# Substitutions in a minibinder against a Hymenobacter immunity-domain protein

The target was the Immunity MXAN-0049 protein domain-containing protein from Hymenobacter.

Target sequence: MQIYKFIEDSDHYSVPFDWDDDDNNIDYVSHIVDTYFDKHQRVGDNWHPPFFGVIDPRVKVGDLGTLAGSERIVFSQRAVDVLQPLLGDSVELLPYPTEVGTYYLVNVLDVGNYLDRKQTKCREILSNGLCAGISEFVFRADLVKGKPIFRIPDSPVFRYVSDEFIAACRKHKLTGIDLEEGNKVWDSATPAG

Starting binder: KKYFIFRKGKDIYFIEAFEEDGKLHFKVYNEDDELIFEDEDIDNPDDLFKLIKEKVGLEVYEL

The predicted pose of the binder on its target:
């Protein structure tokens, strides 16, 4: 099994969002992340997006992407239709309107101690147990098996996806995700070390 | 000592920040455990997280 960083292809694609410098929209998303995503909580009935997604005419509209190269993942309706059977309860999909249909801010709910911190190459193991300065990822294969998308507390700047997630994106030609093998962080068939 | 993490594109960076002799020190490492930047700041800020965010200019998380 293989684990990848979720990386957007921002050179060719973007997802619709309100990029107006009106701090109200950016502050709303930041509030949602701070209150719910970072607390591993569903937003549920508290989701009231004040924004309407506007396309960026300089690039193509993608099926997958992020808000400004961050952990804030966004899916198109087409991406949701393809991926939702795989994703199940691992995510909460938060709809917002755009010029080109509904897009979804993705709340990844599956978070855990999925690193093997004894085998992962860390600069330091912190007093809270986290691996700081990861130079080689080793995952706990029994814990990540069958997980399409998840988070680790050691690296909150990315979401991590399975080879099955990547394969679904390739099969259905979903756009806006970087499918390069350089984004692979771990292969269970490759010995650590 | 405090630790921060940020991303730039597909790359992860780790920051060690610590105080020594009244100065704030920063060390930034890449995913190959290579020191790529270090700095020493005479000013000990009231808000270390804000200072780190200003120096990085990107979204930063404390571990």
């Amino acid at each position: 099994m293989q684990i990848y960083k979720f990386i957007e292809d921002s050179d060719h694609y973007s997802v619709p969002f309100d990029w107006d410098d009106d701090d109200n929209n950016i502050d709303y998303v930041s509030h949602i992340v701070d209150t719910y995503f970072d607390k591993h909580q569903r937003v549920g009935d508290n989701w009231h997006p004040p924004f309407f997604g506007v396309i960026d005419p300089r690039v193509k509209v993608g099926d997958l992407g992020t808000l400004a190269g961050s952990e804030r993942i966004v899916f198109s309706q087409r991406a949701v239709d393809v991926l939702q059977p795989l994703l199940g309860d691992s995510v909460e999909l938060l709809p917002y309107p755009t010029e080109v249909g509904t897009y979804y801010l993705v709340n990844v709910l599956d978070v855990g101690n999925y690193l093997d911190r004894k085998q992962t190459k860390c600069r330091e193991i912190l007093s809270n147990g986290l691996c700081a300065g990861i130079s080689e990822f080793v995952f706990r294969a029994d814990l990540v098996k069958g997980k399409p998308i998840f988070r680790i507390p050691d690296s909150p700047v990315f979401r991590y996806v399975s080879d099955e997630f990547i394969a679904a994106c390739r099969k259905h030609k979903l756009t806006g995700i970087d499918l390069e093998e350089g984004n692979k962080v771990w292969d269970s068939a490759t010995p650590a070390g | 000592k405090k630790y921060f993490i940020f991303r730039k594109g597909k790359d992860i960076y780790f920051i060690e920040a610590f105080e020594e002799d009244g100065k704030l020190h920063f060390k930034v490492y890449n995913e190959d455990d290579e020191l790529i930047f270090e700095d020493e700041d005479i000013d000990n800020p009231d808000d270390l997280f804000k200072l780190i965010k200003e120096k990085v200019g990107l979204e930063v998380y404390e571990l």

All structures here were computed rather than measured, and every judgement about binding is a prediction drawn from their modelled interfaces.

## 1. R7Q/F14Y/E31D

R7Q/F14Y/E31D was expected to hurt binding badly. In the starting binder, R7 on the first strand formed a salt bridge with target E8 and hydrogen-bonded to the backbone of target G69 and S70. Binder F14 lay against target A132, G133 and I134, while loop residue E31 paired with target K5. Glutamine lacks arginine's charge and aspartate lacks glutamate's reach, but the variant could not be placed reliably, leaving the cause unresolved.

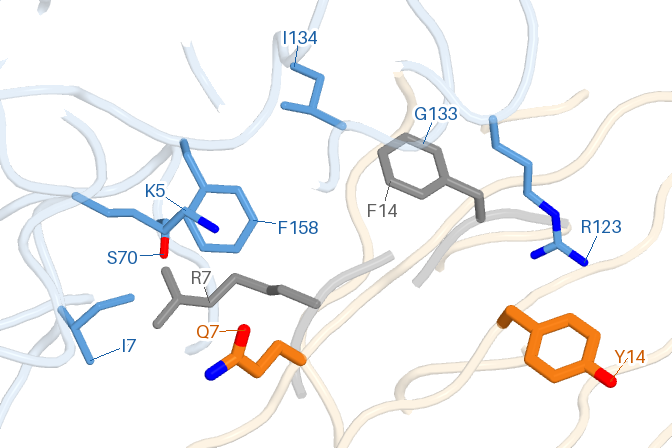
R7Q and F14Y near target K5, S70, R123, I134 and F158, with old side chains gray, new ones orange and target residues blue. Throughout, dashed lines are the polar contacts of just the one model drawn; some don't hold up in repeat predictions, and the text doesn't count them.

## 2. F14M/E16D/Y61M

A large loss was also expected from F14M/E16D/Y61M. Binder Y61 had hydrogen-bonded to target E71 and rested on target P156 and V157, and methionine offers neither its hydroxyl nor its ring. The binder also lost the ring at 14, while E16D kept a negative charge near target E124. No dependable complex emerged to separate these effects.

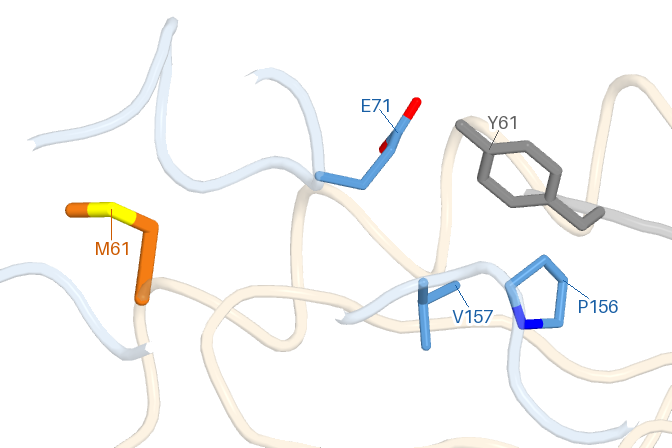
Y61M superimposed on the earlier pose, with target E71, P156 and V157.

## 3. D11Y/I12E/D32K

D11Y/I12E/D32K was expected to help, and became the best design so far. On the binder's second strand, I12 had contacted target K5, V157 and F158. Glutamate kept the V157 contact and added a hydrogen bond to target S155, a plausible source of the gain. Binder Y11 only grazed the target, position 32 made no lasting contact before or after, and F14 now reached target R123.

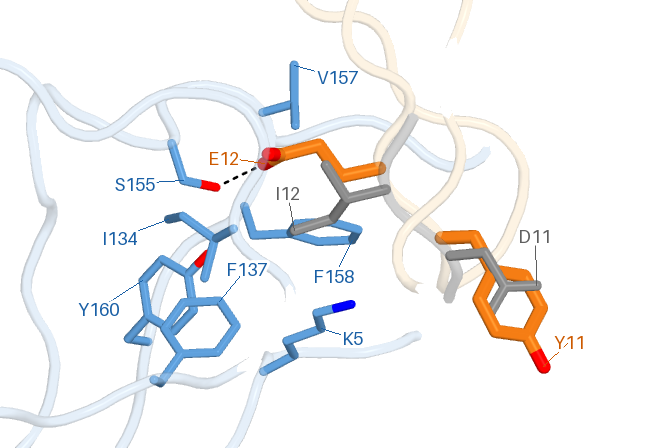
I12E and D11Y with target K5, S155, V157 and F158.

## 4. Y11N/F14L/L58V

Y11N/F14L/L58V was expected to help further and was carried forward. Binder L14 met target R123, A132 and G133 just as phenylalanine had, so this patch did not seem to need a ring. Binder N11 was peripheral and V58 stayed off the interface. Any benefit may have been indirect, as binder Y3 gained contact with target A132 and binder K10 formed a salt bridge with target D178.

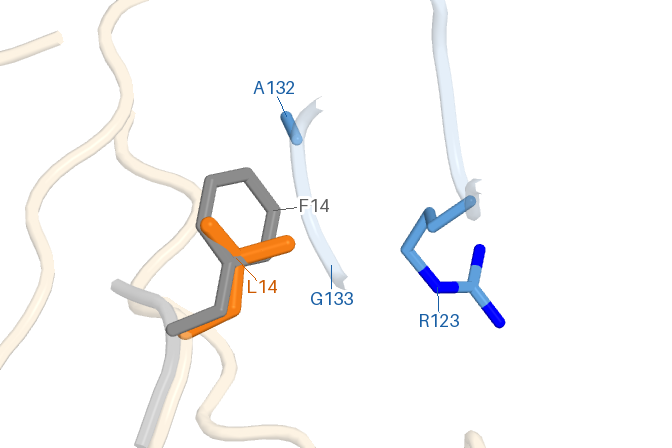
F14L with target R123, A132 and G133.

## 5. E16L/Y29H/E31R

E16L/Y29H/E31R was expected to hurt severely, and its placement was uncertain. The binder gave up a like-charge approach to target E124, but also changed the third-strand ring that lay against target R123. E31R put a positive charge where the binder had paired with target K5, so repulsion was one possible cause.

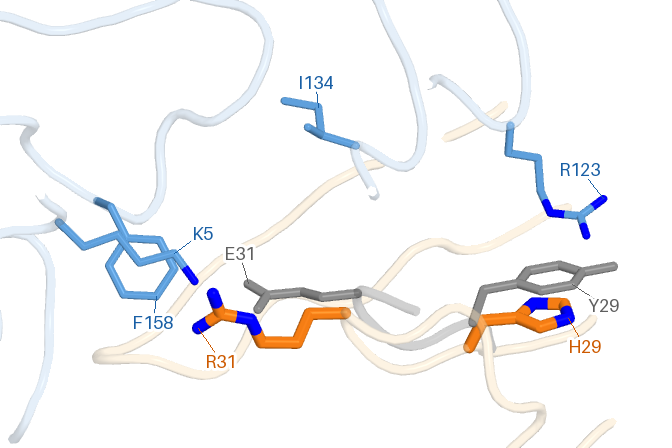
E31R and Y29H overlaid on the earlier pose, with target K5, R123, I134 and F158.

## 6. F6Y/L14A/Y61T

F6Y/L14A/Y61T was likewise expected to hurt a great deal. Binder F6 had only brushed target V157, whereas L14 covered the target's A132 patch and Y61 spanned target E71, P156 and V157. Shortening both probably removed too much contact surface, although there was no trustworthy pose to confirm it.

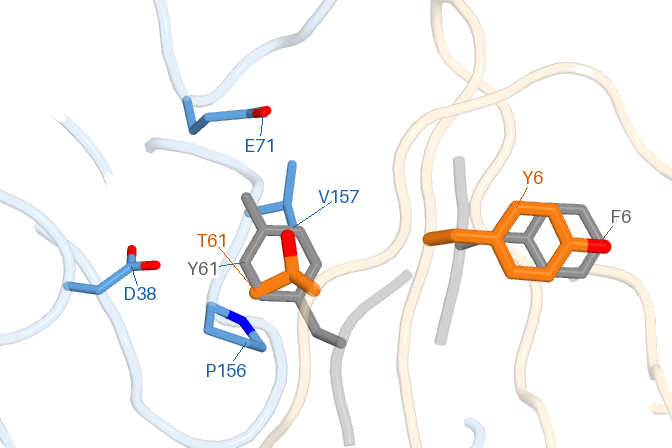
Y61T and F6Y with target D38, E71, P156 and V157.

## 7. R7P/E16V/K32R

R7P/E16V/K32R was expected to hurt. Binder P7 still touched target V157 and F158, but lost arginine's hydrogen bonds to the backbone of target G69 and S70. Proline also lacks the amide hydrogen used in strand pairing. Binder V16 and R32 made no persistent contacts, and binder Y61 no longer lay against target E71.

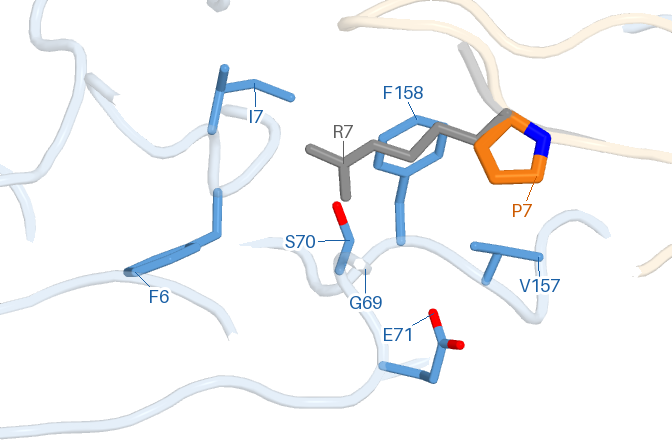
R7P with target G69, S70, E71, V157 and F158.

## 8. N11Y/Y29F/E59R

N11Y/Y29F/E59R was expected to make little difference and was not kept. Binder E59 had no stable partner, whereas R59 reached target V33 and formed salt bridges with target D34, D38 and E71. These brought no net gain, perhaps because exposed ion pairs compete with water. Binder F29 met target R123 as tyrosine had, and Y11 remained marginal.

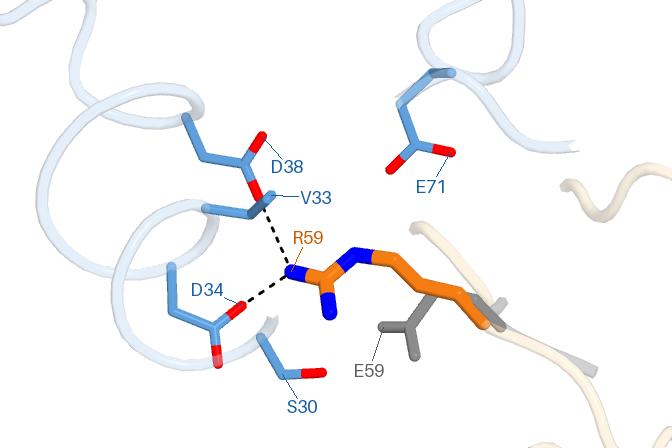
E59R with target V33, D34, D38 and E71.

## 9. E16K/Y29K/K32R

E16K/Y29K/K32R was expected to hurt substantially. Binder K16 turned a like-charge approach to target E124 into a salt bridge, but K29 replaced the ring against target R123 with another positive charge. That repulsion may have outweighed the new pair. Binder R32 had no lasting partner, and L14 lost contact with target G133.

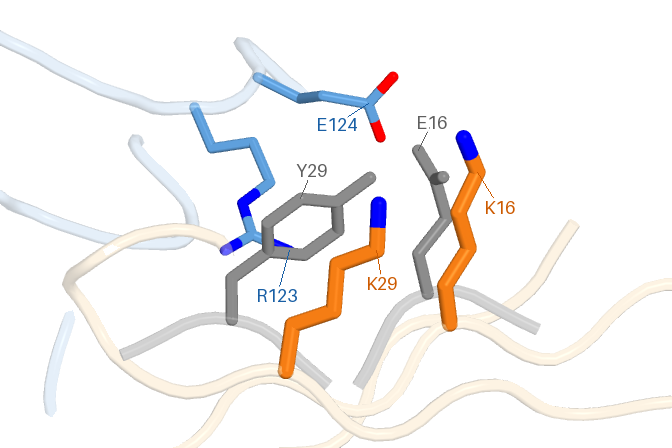
Y29K and E16K with target R123 and E124.

## 10. I5T/E12I/L14Y

For I5T/E12I/L14Y, the expected harm was large. Restoring binder I12 regained target F158 but gave up the hydrogen bond to target S155. Binder Y14 exchanged contact with target R123 for a hydrogen bond to the backbone of target I134, and the first-strand side chain at 5 shifted from target V157 to P156. Binder K10 also lost its salt bridge with target D178.

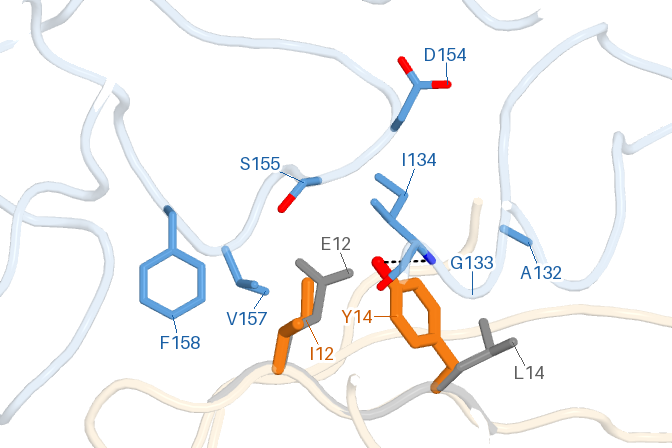
E12I and L14Y with target A132, G133, I134, S155, V157 and F158.

## 11. Y29W/E31Y/Y61F

Y29W/E31Y/Y61F was expected to hurt. Binder W29 stayed against target R123, and F61 kept tyrosine's nonpolar contacts but could not hydrogen-bond to target E71. Binder Y31 gave up the salt bridge with target K5 and merely skimmed target I134 and S135. Either lost polar interaction could have mattered.

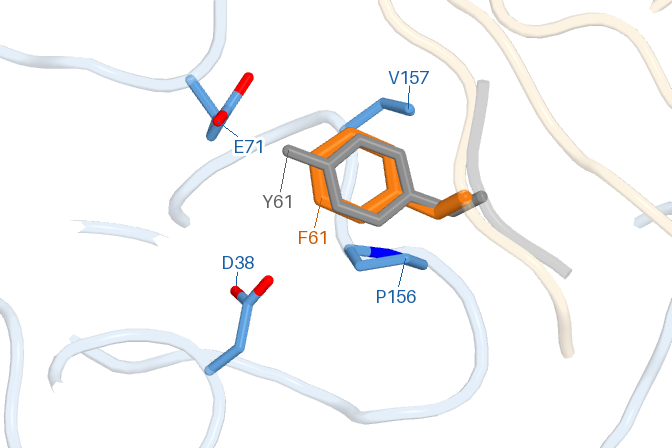
Y61F with target D38, E71, P156 and V157.

## 12. Y13F/L14Y/N44D

Y13F/L14Y/N44D was also expected to hurt. Binder Y14 again hydrogen-bonded to the backbone of target I134, but lost leucine's contacts with target R123 and A132. Binder positions 13 and 44 stayed off the interface. This suggested that tyrosine fitted the patch less well than leucine, though effects on the binder's own fold could not be excluded.

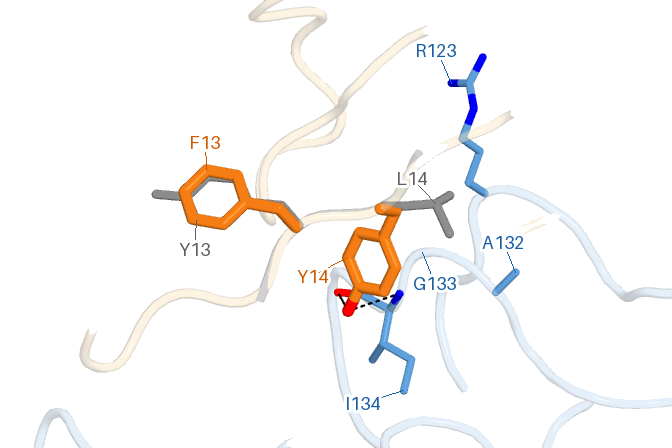
L14Y and Y13F with target R123, A132, G133 and I134.

## 13. I5T/Y29F/E40K

I5T/Y29F/E40K was expected to help, making it the best design so far. Binder T5 met target P156 instead of V157, F29 stayed on target R123, and K40 was away from the interface. The binder's terminal L63 traded target L126 and L130 for P156. These contacts did not clearly explain the gain, but they came with the same I5T as variant 10, suggesting that its companions there caused that loss.

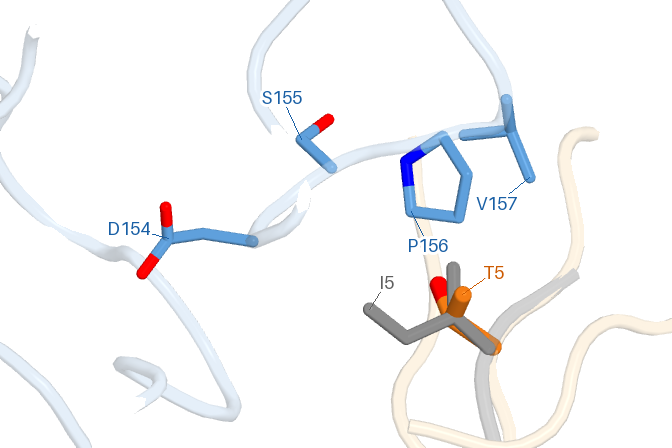
I5T with target D154, S155, P156 and V157.

## 14. T5V/E12K/E31L

T5V/E12K/E31L was expected to hurt heavily, and gave no credible binding mode. Valine removed the hydroxyl from the binder side chain beside target P156. More suggestively, E12K reversed the charge of the binder residue hydrogen-bonded to target S155, and E31L removed the acidic partner of target K5.

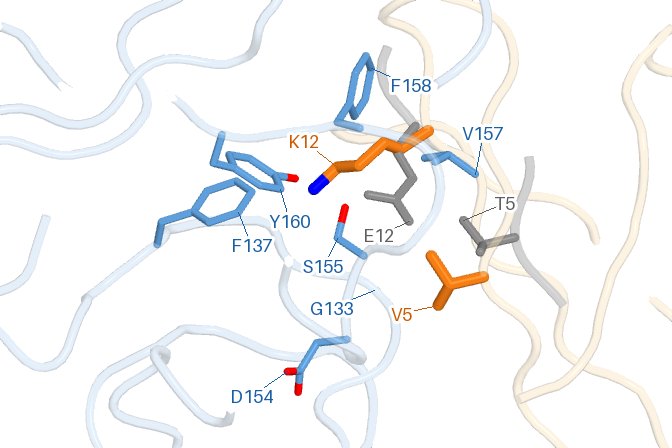
E12K and T5V placed on the earlier pose, with target D154, S155, V157 and F158.

## 15. R7M/F29Y/E31F

R7M/F29Y/E31F was expected to hurt considerably. Binder M7 retained target V157 and F158, but lost the salt bridge to target E8 and the hydrogen bonds to target G69 and S70. Binder F31 could not pair with target K5, while Y29 still met target R123. Nonpolar bulk apparently could not stand in for the lost charged groups.

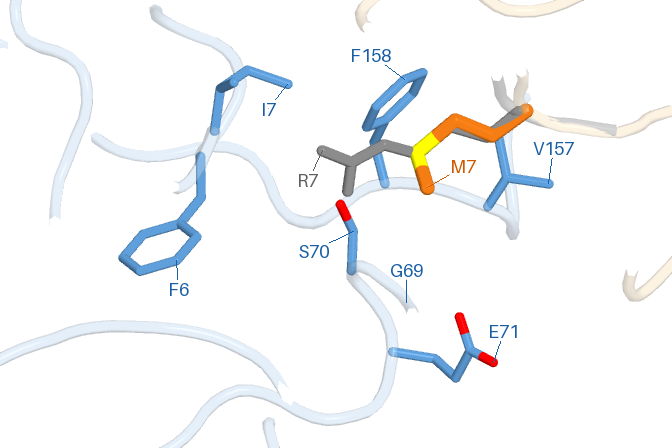
R7M with target G69, S70, E71, V157 and F158.

## 16. Y3I/E12Q/L63M

Y3I/E12Q/L63M was expected to hurt. Binder Y3 had covered target E124, L126 and A132, whereas isoleucine reached only L126. Binder M63 kept target A132 but exchanged P156 for L126 and D154. Binder Q12 preserved glutamate's contacts, including the hydrogen bond to target S155, so the smaller footprint at 3 was one plausible cause.

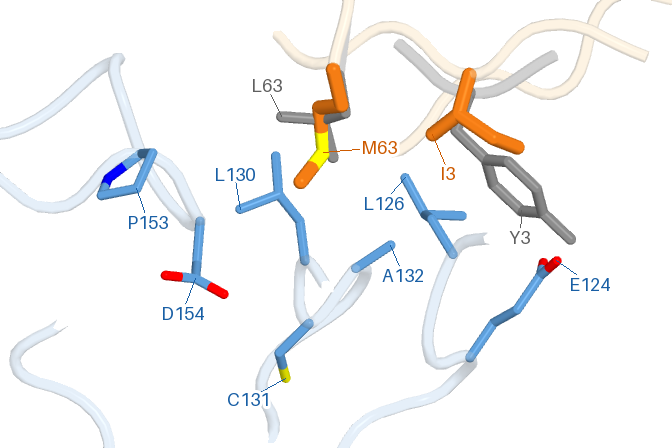
L63M and Y3I with target E124, L126, A132 and D154.

## 17. Y3W/K10P/E16K

Y3W/K10P/E16K was expected to hurt sharply, with no well-defined complex. Binder K10 had made a backbone hydrogen bond to target K5, touched target I7 and paired with target D178. Proline removes the charge and constrains this loop, and tryptophan may have crowded binder Y3's site. Binder E16 had made only glancing contact with target R123.

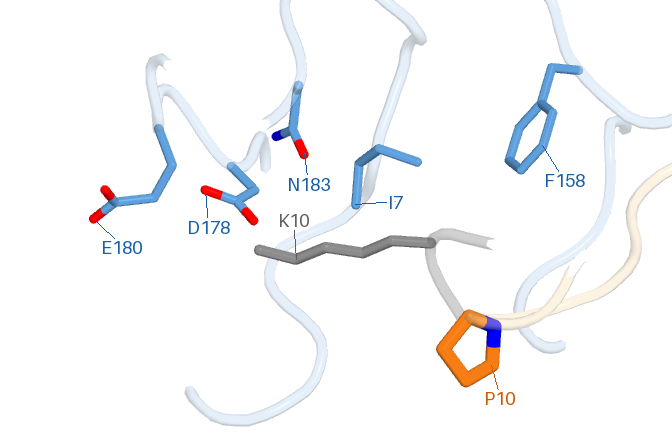
K10P superimposed on the earlier pose, with target I7, F158, D178, E180 and N183.

## The final design and what the target wants

Variant 13 was the best overall, with a confidently modelled interface and far better predicted binding than the start. It carried I5T/D11N/I12E/F14L/Y29F/D32K/E40K/L58V.

Final binder: KKYFTFRKGKNEYLIEAFEEDGKLHFKVFNEKDELIFEDKDIDNPDDLFKLIKEKVGVEVYEL

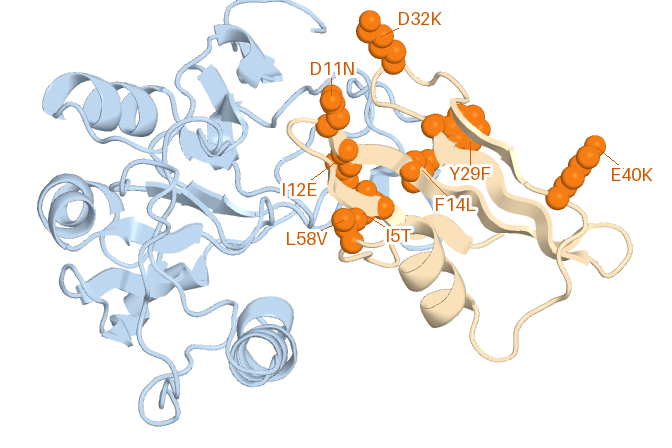
The final complex, with the target pale blue, the binder pale orange and side chains that differ from the start as orange spheres.

Because substitutions always came in groups, the preferences at individual positions are inferences. The predictions favored a binder with arginine at 7, reaching target E8 and the G69 and S70 backbone, and glutamate at 31, pairing with target K5. They favored glutamate at 12 for target S155, and tyrosine at 61, with its hydroxyl on target E71 and its ring on P156 and V157. Binder K10 and D33 supplied further salt bridges, to target D178 and R123.

Around target R123, E124, L126 and A132, the models preferred binder tyrosine at 3, leucine at 14 and phenylalanine or tyrosine at 29. Binder T5 and L63 completed the cover over target P156.

The predictions argued against proline at binder positions 7 and 10, alanine or tyrosine at 14, positive charge at 12, 29 or 31, and nonpolar replacements for R7 or E31. New salt bridges from binder positions 16 and 59 came with no net predicted gain, so the models favored preserving the central hydrogen bonds and close nonpolar fit over adding charge pairs at the edges.